# A helical minibinder against a Caudoviricetes adenine methyltransferase

The binder covers a surface of the Caudoviricetes adenine methyltransferase where a helix, neighbouring strands and loops bring aromatic, aliphatic and polar side chains together. All structures and binding effects described here come from computation, and none has been measured.

Target sequence: MKQEYTYDSNTPVDIRDLWQTPQPYFQYWNDIYDFEMDVAAADYNHLCPRYFTETDDALTKDWAETNWCNPPYSDIGPWVEKAIEQVERGCVTVMLVPSNIDTKWFQRALESEYTRILIISGGRIKFIRADTQEPVGSNPRGSMFILFNPNTPNWSTPKIDTISNNFLKEFSYD

Starting binder, 69 residues: SELERLKDRISANDPSAYREWFEVAKRQARERGNKRAYILAGNAYLMLLLRELDEAIAEIDDVIELLSR

The predicted pose of the binder on its target:
């Protein structure tokens, strides 16, 4: 991942692909699903005991029964396709993505009968920069979760709901 | 059972029972090594948080059945 970004630019495009999920957002879902695998991770930045790094190439492998996925935002589409493939194998994935609902990958996610969308409302995630371990100063994008869940497949239309950013931020602080 | 008593409180619109039911279900699923029951308990809890009570109750019933084996 980092090697793709070292060759030609003073603008650190790769910073956004290295943004780490703040603990409360992960912990909310992990409390629910007890994730076995972080499928888009690094040795220095993983949220689960088992994880795939860039060299593992998660898109070519079977995932666990419960998966966390914060994919590189430069190319979300293949990750959505993979999550759909894996949900048809019975795997749960919670994917954290920008709230760009006008994209082809979002439309593709809605075409699966196993998806549920929770749009984070009322604020933006202050991701943790991998290089400084501090929250970013600003986040230009809203976020949402795509839940790929094989155990409740019979939704007649895709369920789209919201979840408060303030609620999520306070989850791990009691 | 404790899960059935908590289900009765959930059916009676007592939201203080949502987390309690979930914690008991998670613990029982872990004790039995039943990952499917654990995942379904998580689904039920999510439905409760989203106020989808009828769907949640159906999932709760499935969890209770899985944990009664």
């Amino acid at each position: 991942m980092k090697q793709e970004y070292t060759y030609d630019s003073n603008t650190p495009v790769d910073i956004r692909d290295l943004w780490q999920t703040p603990q409360p957002y992960f912990q909310y879902w992990n409390d629910i699903y007890d994730f076995e695998m972080d499928v888009a991770a690094a040795d220095y930045n993983h949220l689960c005991p088992r994880y795939f790094t860039e060299t593992d190439d998660a898109l070519t492998k079977d995932w666990a029964e419960t998966n966390w996925c914060n994919p590189p935002y430069s190319d979300i589409g293949p990750w959505v396709e993979k999550a759909i493939e894996q949900v048809e194998r019975g795997c749960v994935t919670v994917m954290l993505v920008p709230s760009n609902i006008d994209t082809k990958w979002f439309q593709r996610a809605l075409e699966s009968e196993y998806t549920r969308i929770l749009i984070i409302s009322g604020g933006r995630i202050k991701f943790i920069r991998a290089d400084t371990q501090e929250p970013v100063g600003s986040n230009p994008r809203g976020s949402m979760f795509i839940l790929f869940n094989p155990n409740t497949p019979n939704w007649s239309t895709p369920k789209i709901d919201t979840i408060s950013n303030n609620f999520l931020k306070e989850f791990s602080y009691d | 059972s404790e899960l059935e008593r908590l289900k009765d409180r959930i059916s009676a619109n007592d939201p203080s029972a949502y987390r309690e039911w979930f914690e008991v279900a998670k613990r029982q699923a872990r004790e039995r090594g039943n990952k499917r029951a654990y995942i379904l308990a998580g689904n039920a809890y999510l439905m409760l948080l989203l106020r989808e009570l009828d769907e949640a109750i159906a999932e709760i019933d499935d969890v209770i059945e899985l944990l009664s084996r």

Initially, binder helix 2 lies against target Asp31 and Ile32, while helix 3 runs past target Tyr33, Trp29 and Tyr28. Each variant changes the binder and is compared with the parent sequence, the best design up to that point.

## 1. Lys35→Tyr

Lys35→Tyr is predicted to weaken binding. Lysine in this helix 3 position hydrogen-bonds to the backbone of target Asp34, whereas tyrosine rests against target Glu65. The ring may compensate poorly for that bond. The parent sequence stays.

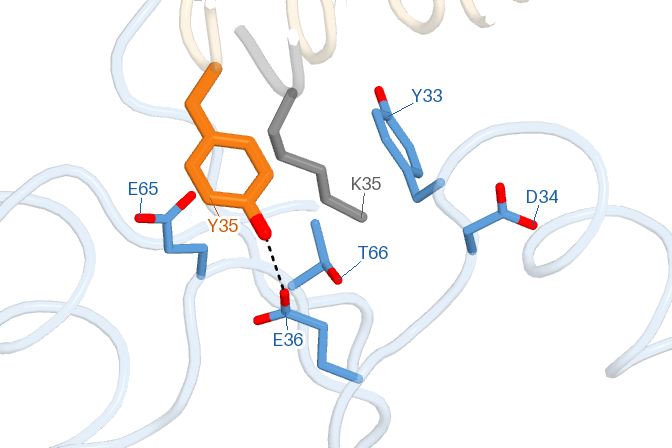
Lys35→Tyr near target Asp34 and Glu65, with the old side chain gray, the new one orange and target residues blue. Only one of the repeated predictions is pictured each time, with dashes for its possible hydrogen bonds; the text goes by what most predictions agree on, which may be fewer bonds.

## 2. Lys35→Glu and Ile39→Met

Together, Lys35→Glu and Ile39→Met are predicted to impair binding severely. Glu35 gives up the backbone bond and approaches the like-charged target Glu65. Met39 only grazes target Tyr33 and Thr66, where isoleucine packed, and the binder shifts. Neither change can be blamed separately.

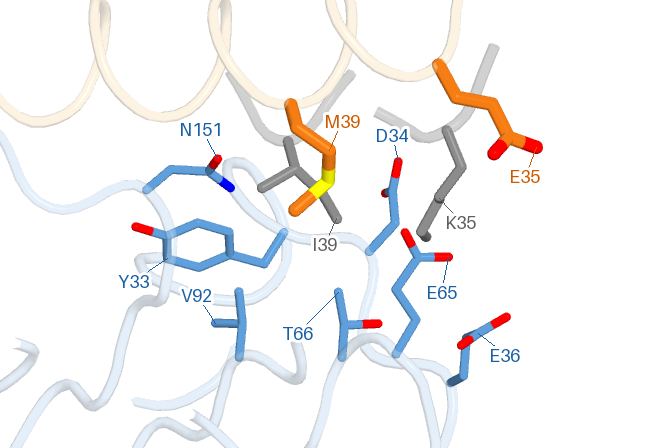
Lys35→Glu and Ile39→Met near target Tyr33, Glu65 and Thr66.

## 3. Phe22→His and Lys35→Arg

Phe22→His with Lys35→Arg is predicted to strengthen binding. In helix 2, His22 keeps phenylalanine's contact with target Ile32 but loses Asp31. Arg35 trades the Asp34 backbone bond for a salt bridge to target Glu65 and a backbone bond to target Gly90. Either change could contribute, and both enter the parent sequence.

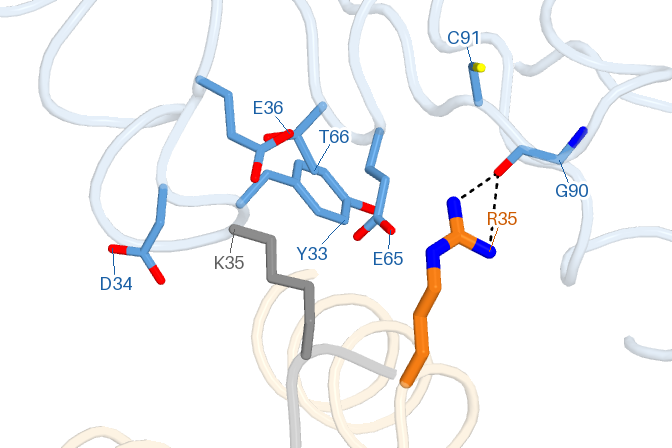
Lys35→Arg near target Asp34, Glu65 and Gly90.

## 4. Met47→Tyr and Leu50→Pro

Combining Met47→Tyr and Leu50→Pro is predicted to weaken binding drastically, leaving no reliable placement for the binder. Met47 had packed against target Trp155 and Thr157, and Leu50 against target Leu118. Proline may distort helix 3, or tyrosine may crowd the interface.

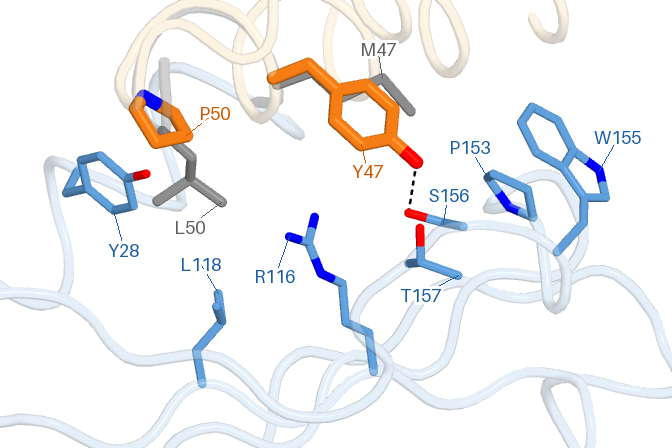
Met47→Tyr and Leu50→Pro near target Leu118, Trp155 and Thr157.

## 5. Glu59→Leu

Glu59→Leu is predicted to improve binding. The glutamate in helix 4 only brushed target Trp155, and leucine makes no persistent contact. Nearby, however, binder Glu55 gains hydrogen bonds to target Ser156, including its backbone. The benefit may therefore be indirect, through the seating of helix 4. Leu59 joins the parent sequence.

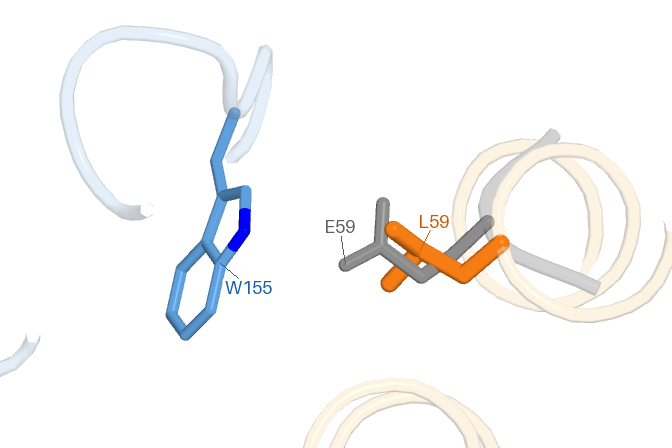
Glu59→Leu near target Trp155.

## 6. Arg19→Lys and Glu55→Tyr

The pair Arg19→Lys and Glu55→Tyr is predicted to impair binding greatly. Both arginine and lysine at position 19, in helix 2, make only glancing contacts. Tyr55 abandons target Ser156 and Thr157 for Pro153 and Trp155. Despite a new hydrogen bond to Trp155, the ring may suit this loop less well.

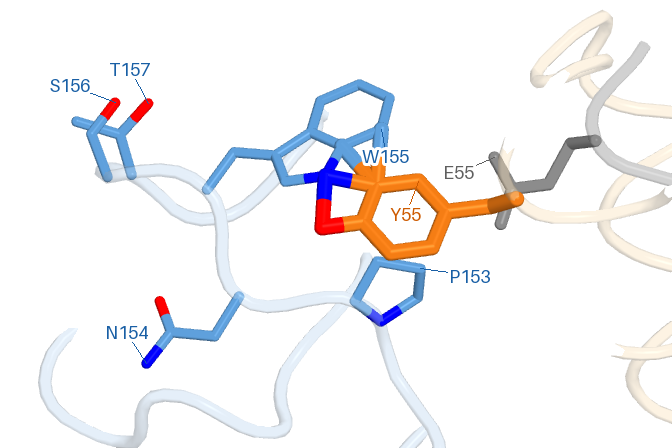
Glu55→Tyr near target Pro153, Trp155 and Ser156.

## 7. Arg36→Tyr and Glu55→Arg

Arg36→Tyr plus Glu55→Arg is predicted to weaken binding sharply. In helix 3, Arg36 had no stable partner, and tyrosine just reaches target Asn151. Arg55 bonds to the backbone of target Asn154 instead of Ser156. An arginine side chain donates hydrogen bonds and cannot replace glutamate as an acceptor, which may contribute.

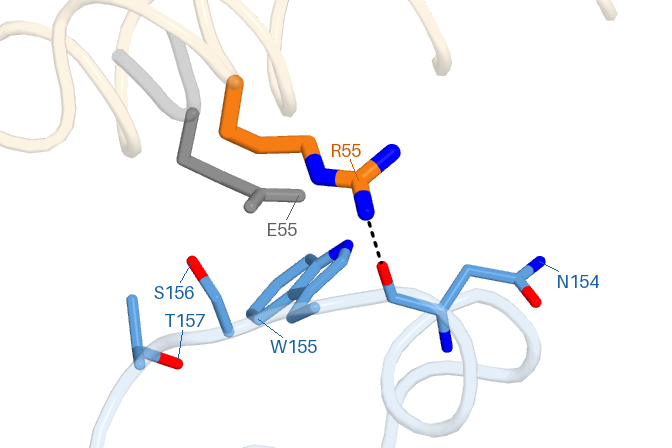
Glu55→Arg near target Asn154 and Ser156.

## 8. Lys26→Ser and Leu46→Ile

With Lys26→Ser and Leu46→Ile, the design is predicted to bind far more weakly, and its position becomes uncertain. Serine cannot reproduce the salt bridge from helix 2 to target Asp34. Isoleucine branches closer to the backbone than leucine and may fit poorly among target Trp29, Ile32 and Trp155.

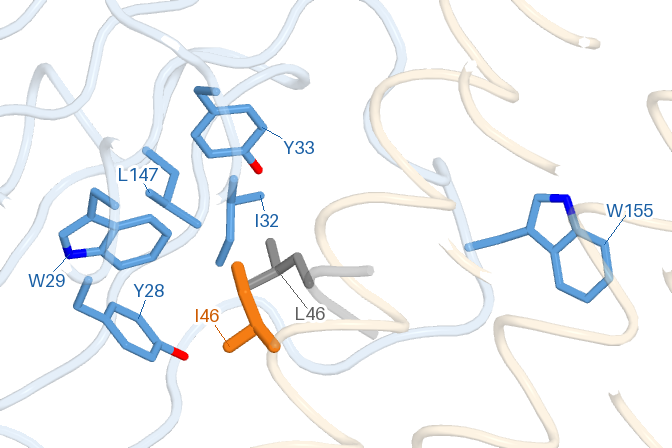
Leu46→Ile near target Trp29, Ile32 and Trp155.

## 9. Asn43→Val and Tyr45→Lys

Introducing Asn43→Val and Tyr45→Lys into helix 3 is predicted to impair binding heavily. Valine still packs on target Trp155 but cannot make asparagine's hydrogen bonds to target Tyr33, Asn149 and Asn151. Lys45 exchanges packing on target Ile32 for a salt bridge to Asp31, apparently too little to offset the losses.

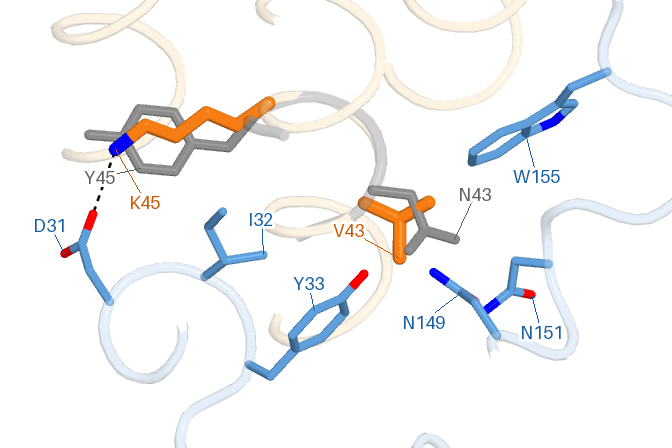
Asn43→Val and Tyr45→Lys near target Asp31, Ile32, Tyr33, Asn149 and Asn151.

## 10. Tyr38→Phe and Glu55→Gln

Tyr38→Phe with Glu55→Gln is predicted to leave binding essentially unchanged. Phe38, in helix 3, replaces a hydrogen bond to target Asp34 with packing on target Tyr33 and Asp34. Gln55 keeps the bonds to target Ser156, suggesting that they need no negative charge. The parent sequence is retained.

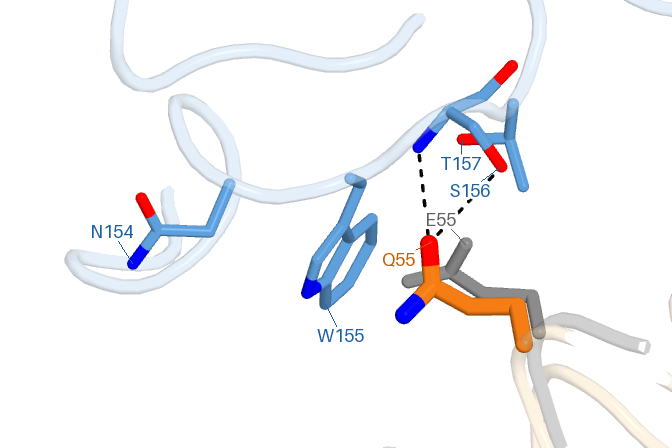
Glu55→Gln near target Ser156 and Thr157.

## 11. Arg19→Phe and Glu55→Gln

Pairing Arg19→Phe with Glu55→Gln is predicted to weaken binding greatly. Phe19 loses arginine's light contacts with target Asp31, Phe171 and Asp174. The binder shifts, and Gln55 bonds to the backbone of target Pro153 instead of Ser156. Because variant 10 tolerated glutamine, Phe19 is the likelier cause.

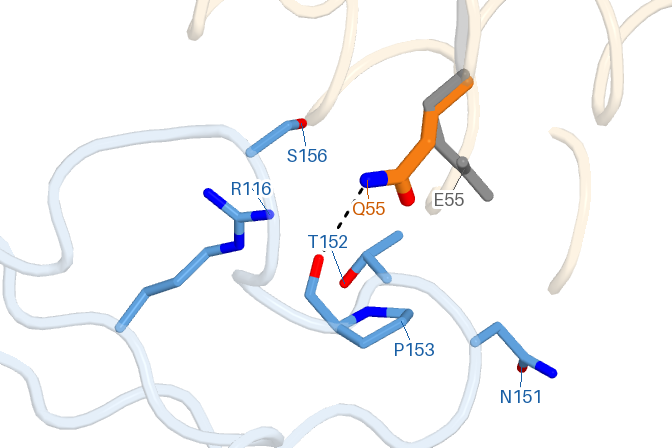
Glu55→Gln near target Pro153 and Ser156, with the old binder laid onto the new pose.

## 12. Leu49→Phe and Glu55→Asp

Leu49→Phe and Glu55→Asp are together predicted to impair binding. Phe49, in helix 3, keeps target Tyr28 and reaches Ile163 and Phe167, but loses Ile32. The shorter Asp55 loses the bonds to target Ser156 and only skims Trp155. Either loss could outweigh the added packing.

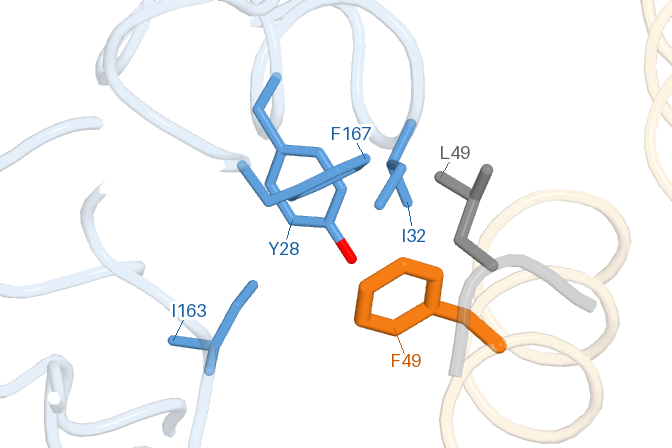
Leu49→Phe near target Tyr28, Ile32, Ile163 and Phe167.

## 13. Val24→Ala

Val24→Ala is predicted to weaken binding substantially. Neither side chain at this helix 2 position steadily touches the target, so direct contacts offer no explanation. Elsewhere, binder Tyr45 and Leu50 lose their packing on target Ile32 and Leu118, perhaps because valine supports the binder's own fold.

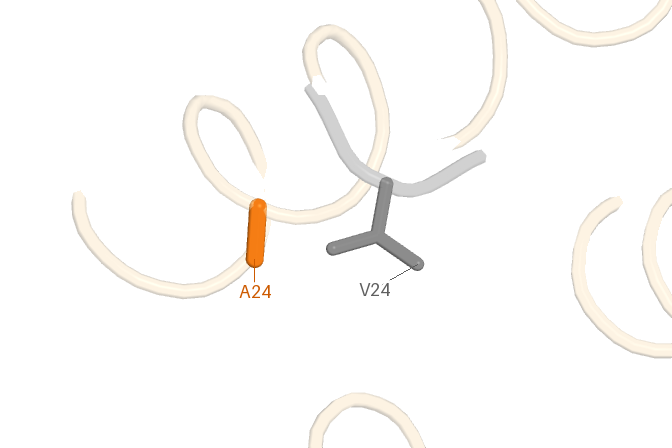
Val24→Ala, with no target residue close enough to draw.

## 14. Met47→Asn

The single change Met47→Asn is predicted to impair binding severely. Asparagine gains a hydrogen bond to target Arg116 but forfeits packing on target Trp155 and Thr157. Binder Asn43 and Leu46 also lose Trp155, suggesting that methionine's flexible, nonpolar chain helps seat helix 3 against this ring.

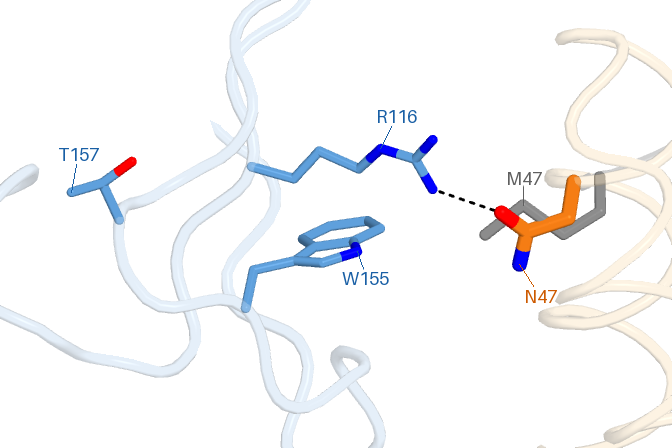
Met47→Asn near target Arg116, Trp155 and Thr157.

## 15. Leu49→Arg and Glu55→Asp

Leu49→Arg combined with Glu55→Asp is predicted to weaken binding. Arg49 retains packing on target Tyr28 and Ile32 and adds a salt bridge to Asp31. This time Asp55 keeps the bonds to target Ser156, though not the contact with Thr157. Binder Leu50 loses target Leu118, but the contacts give no clear explanation.

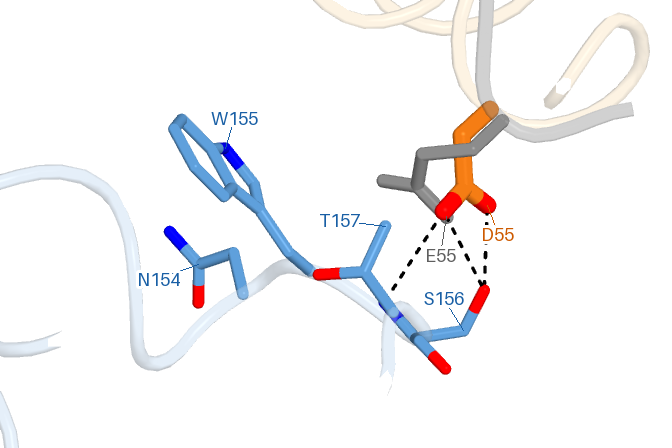
Glu55→Asp near target Ser156 and Thr157.

## 16. Gly42→Glu

Gly42→Glu is predicted to impair binding greatly. Glycine in helix 3 lightly touches target Ile32 and Tyr33. Glutamate presses against Tyr33 and brings its charge near target Asp34, while binder Asn43 loses its bond to target Asn151. Crowding and repulsion are both plausible causes.

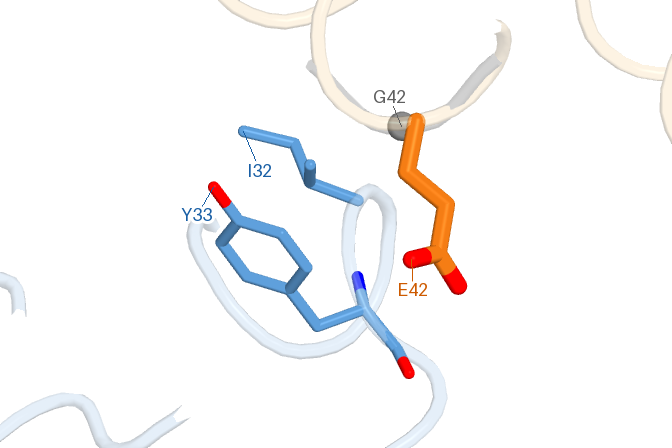
Gly42→Glu near target Ile32 and Tyr33.

## 17. Leu46→Asn

On its own, Leu46→Asn is predicted to weaken binding sharply. Of leucine's partners, target Trp29, Ile32 and Trp155, asparagine keeps only Ile32. A polar amide probably matches this hydrophobic recess poorly, and variant 8 hints that shape matters too.

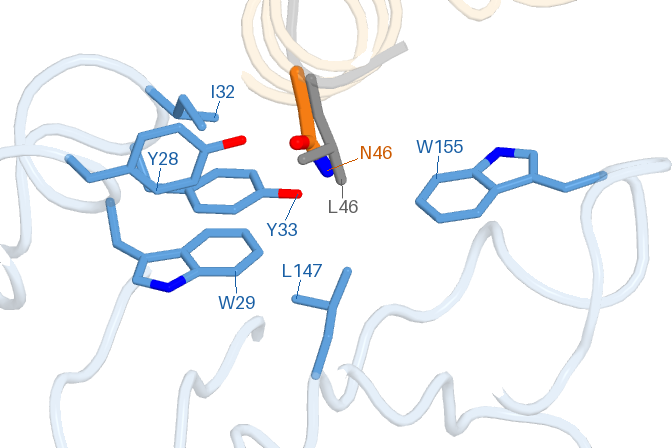
Leu46→Asn near target Trp29, Ile32 and Trp155.

## 18. Arg35→Glu and Tyr45→Phe

Arg35→Glu with Tyr45→Phe is predicted to strengthen binding. Glu35 still packs against target Glu65, but like charges replace the salt bridge. Phe45 packs on target Ile32 as tyrosine did. Removing the hydroxyl may suit that nonpolar partner, although the contacts do not explain the gain and neither change is isolated. Both are carried forward.

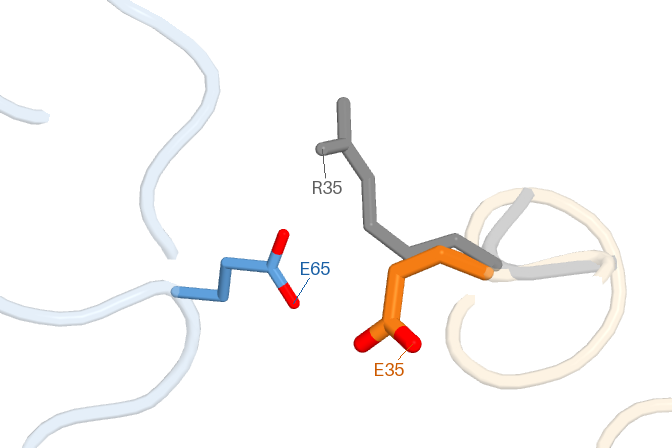
Arg35→Glu near target Glu65.

## What the target wants from a binder

Variant 18 is the best design overall, carrying Phe22→His, Lys35→Glu, Tyr45→Phe and Glu59→Leu relative to the start. It is predicted to bind far more strongly than the starting binder, with a confidently modelled interface.

Final binder: SELERLKDRISANDPSAYREWHEVAKRQARERGNERAYILAGNAFLMLLLRELDEAIALIDDVIELLSR

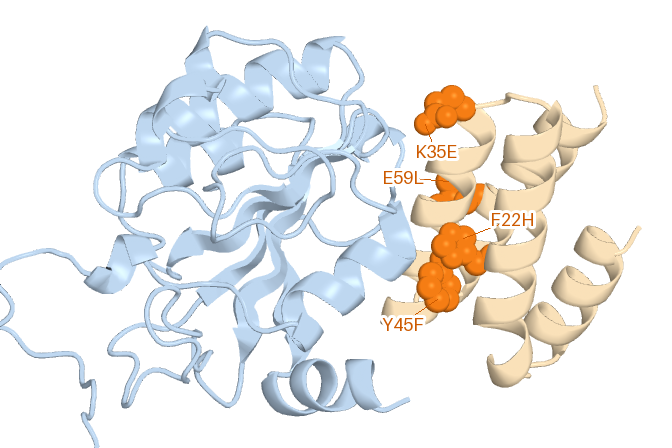
The final complex, with the target pale blue, the binder pale orange and side chains that differ from the start as orange spheres.

The predictions favor a largely nonpolar face on binder helix 3. Leu46 sits among target Trp29, Ile32 and Trp155, and Met47 covers target Trp155 and Thr157. Phe45, Leu49 and Leu50 extend this face over target Ile32, Tyr28 and Leu118, although they are tested only in pairs of changes.

Around it, the favored designs keep well-placed polar groups. Binder Asn43 bonds to target Tyr33, Asn149 and Asn151, binder Lys26 pairs with target Asp34, and glutamate or glutamine at binder position 55 reaches target Ser156. Position 35 shows no simple charge preference, since both arginine and glutamate appear in improved designs.

The predictions also favor keeping binder Gly42, Val24 and Leu59, though the last two seem to act indirectly. They argue against asparagine at 46 or 47, an acidic side chain at 42, and, less directly, proline within helix 3 or trading established packing for a new salt bridge.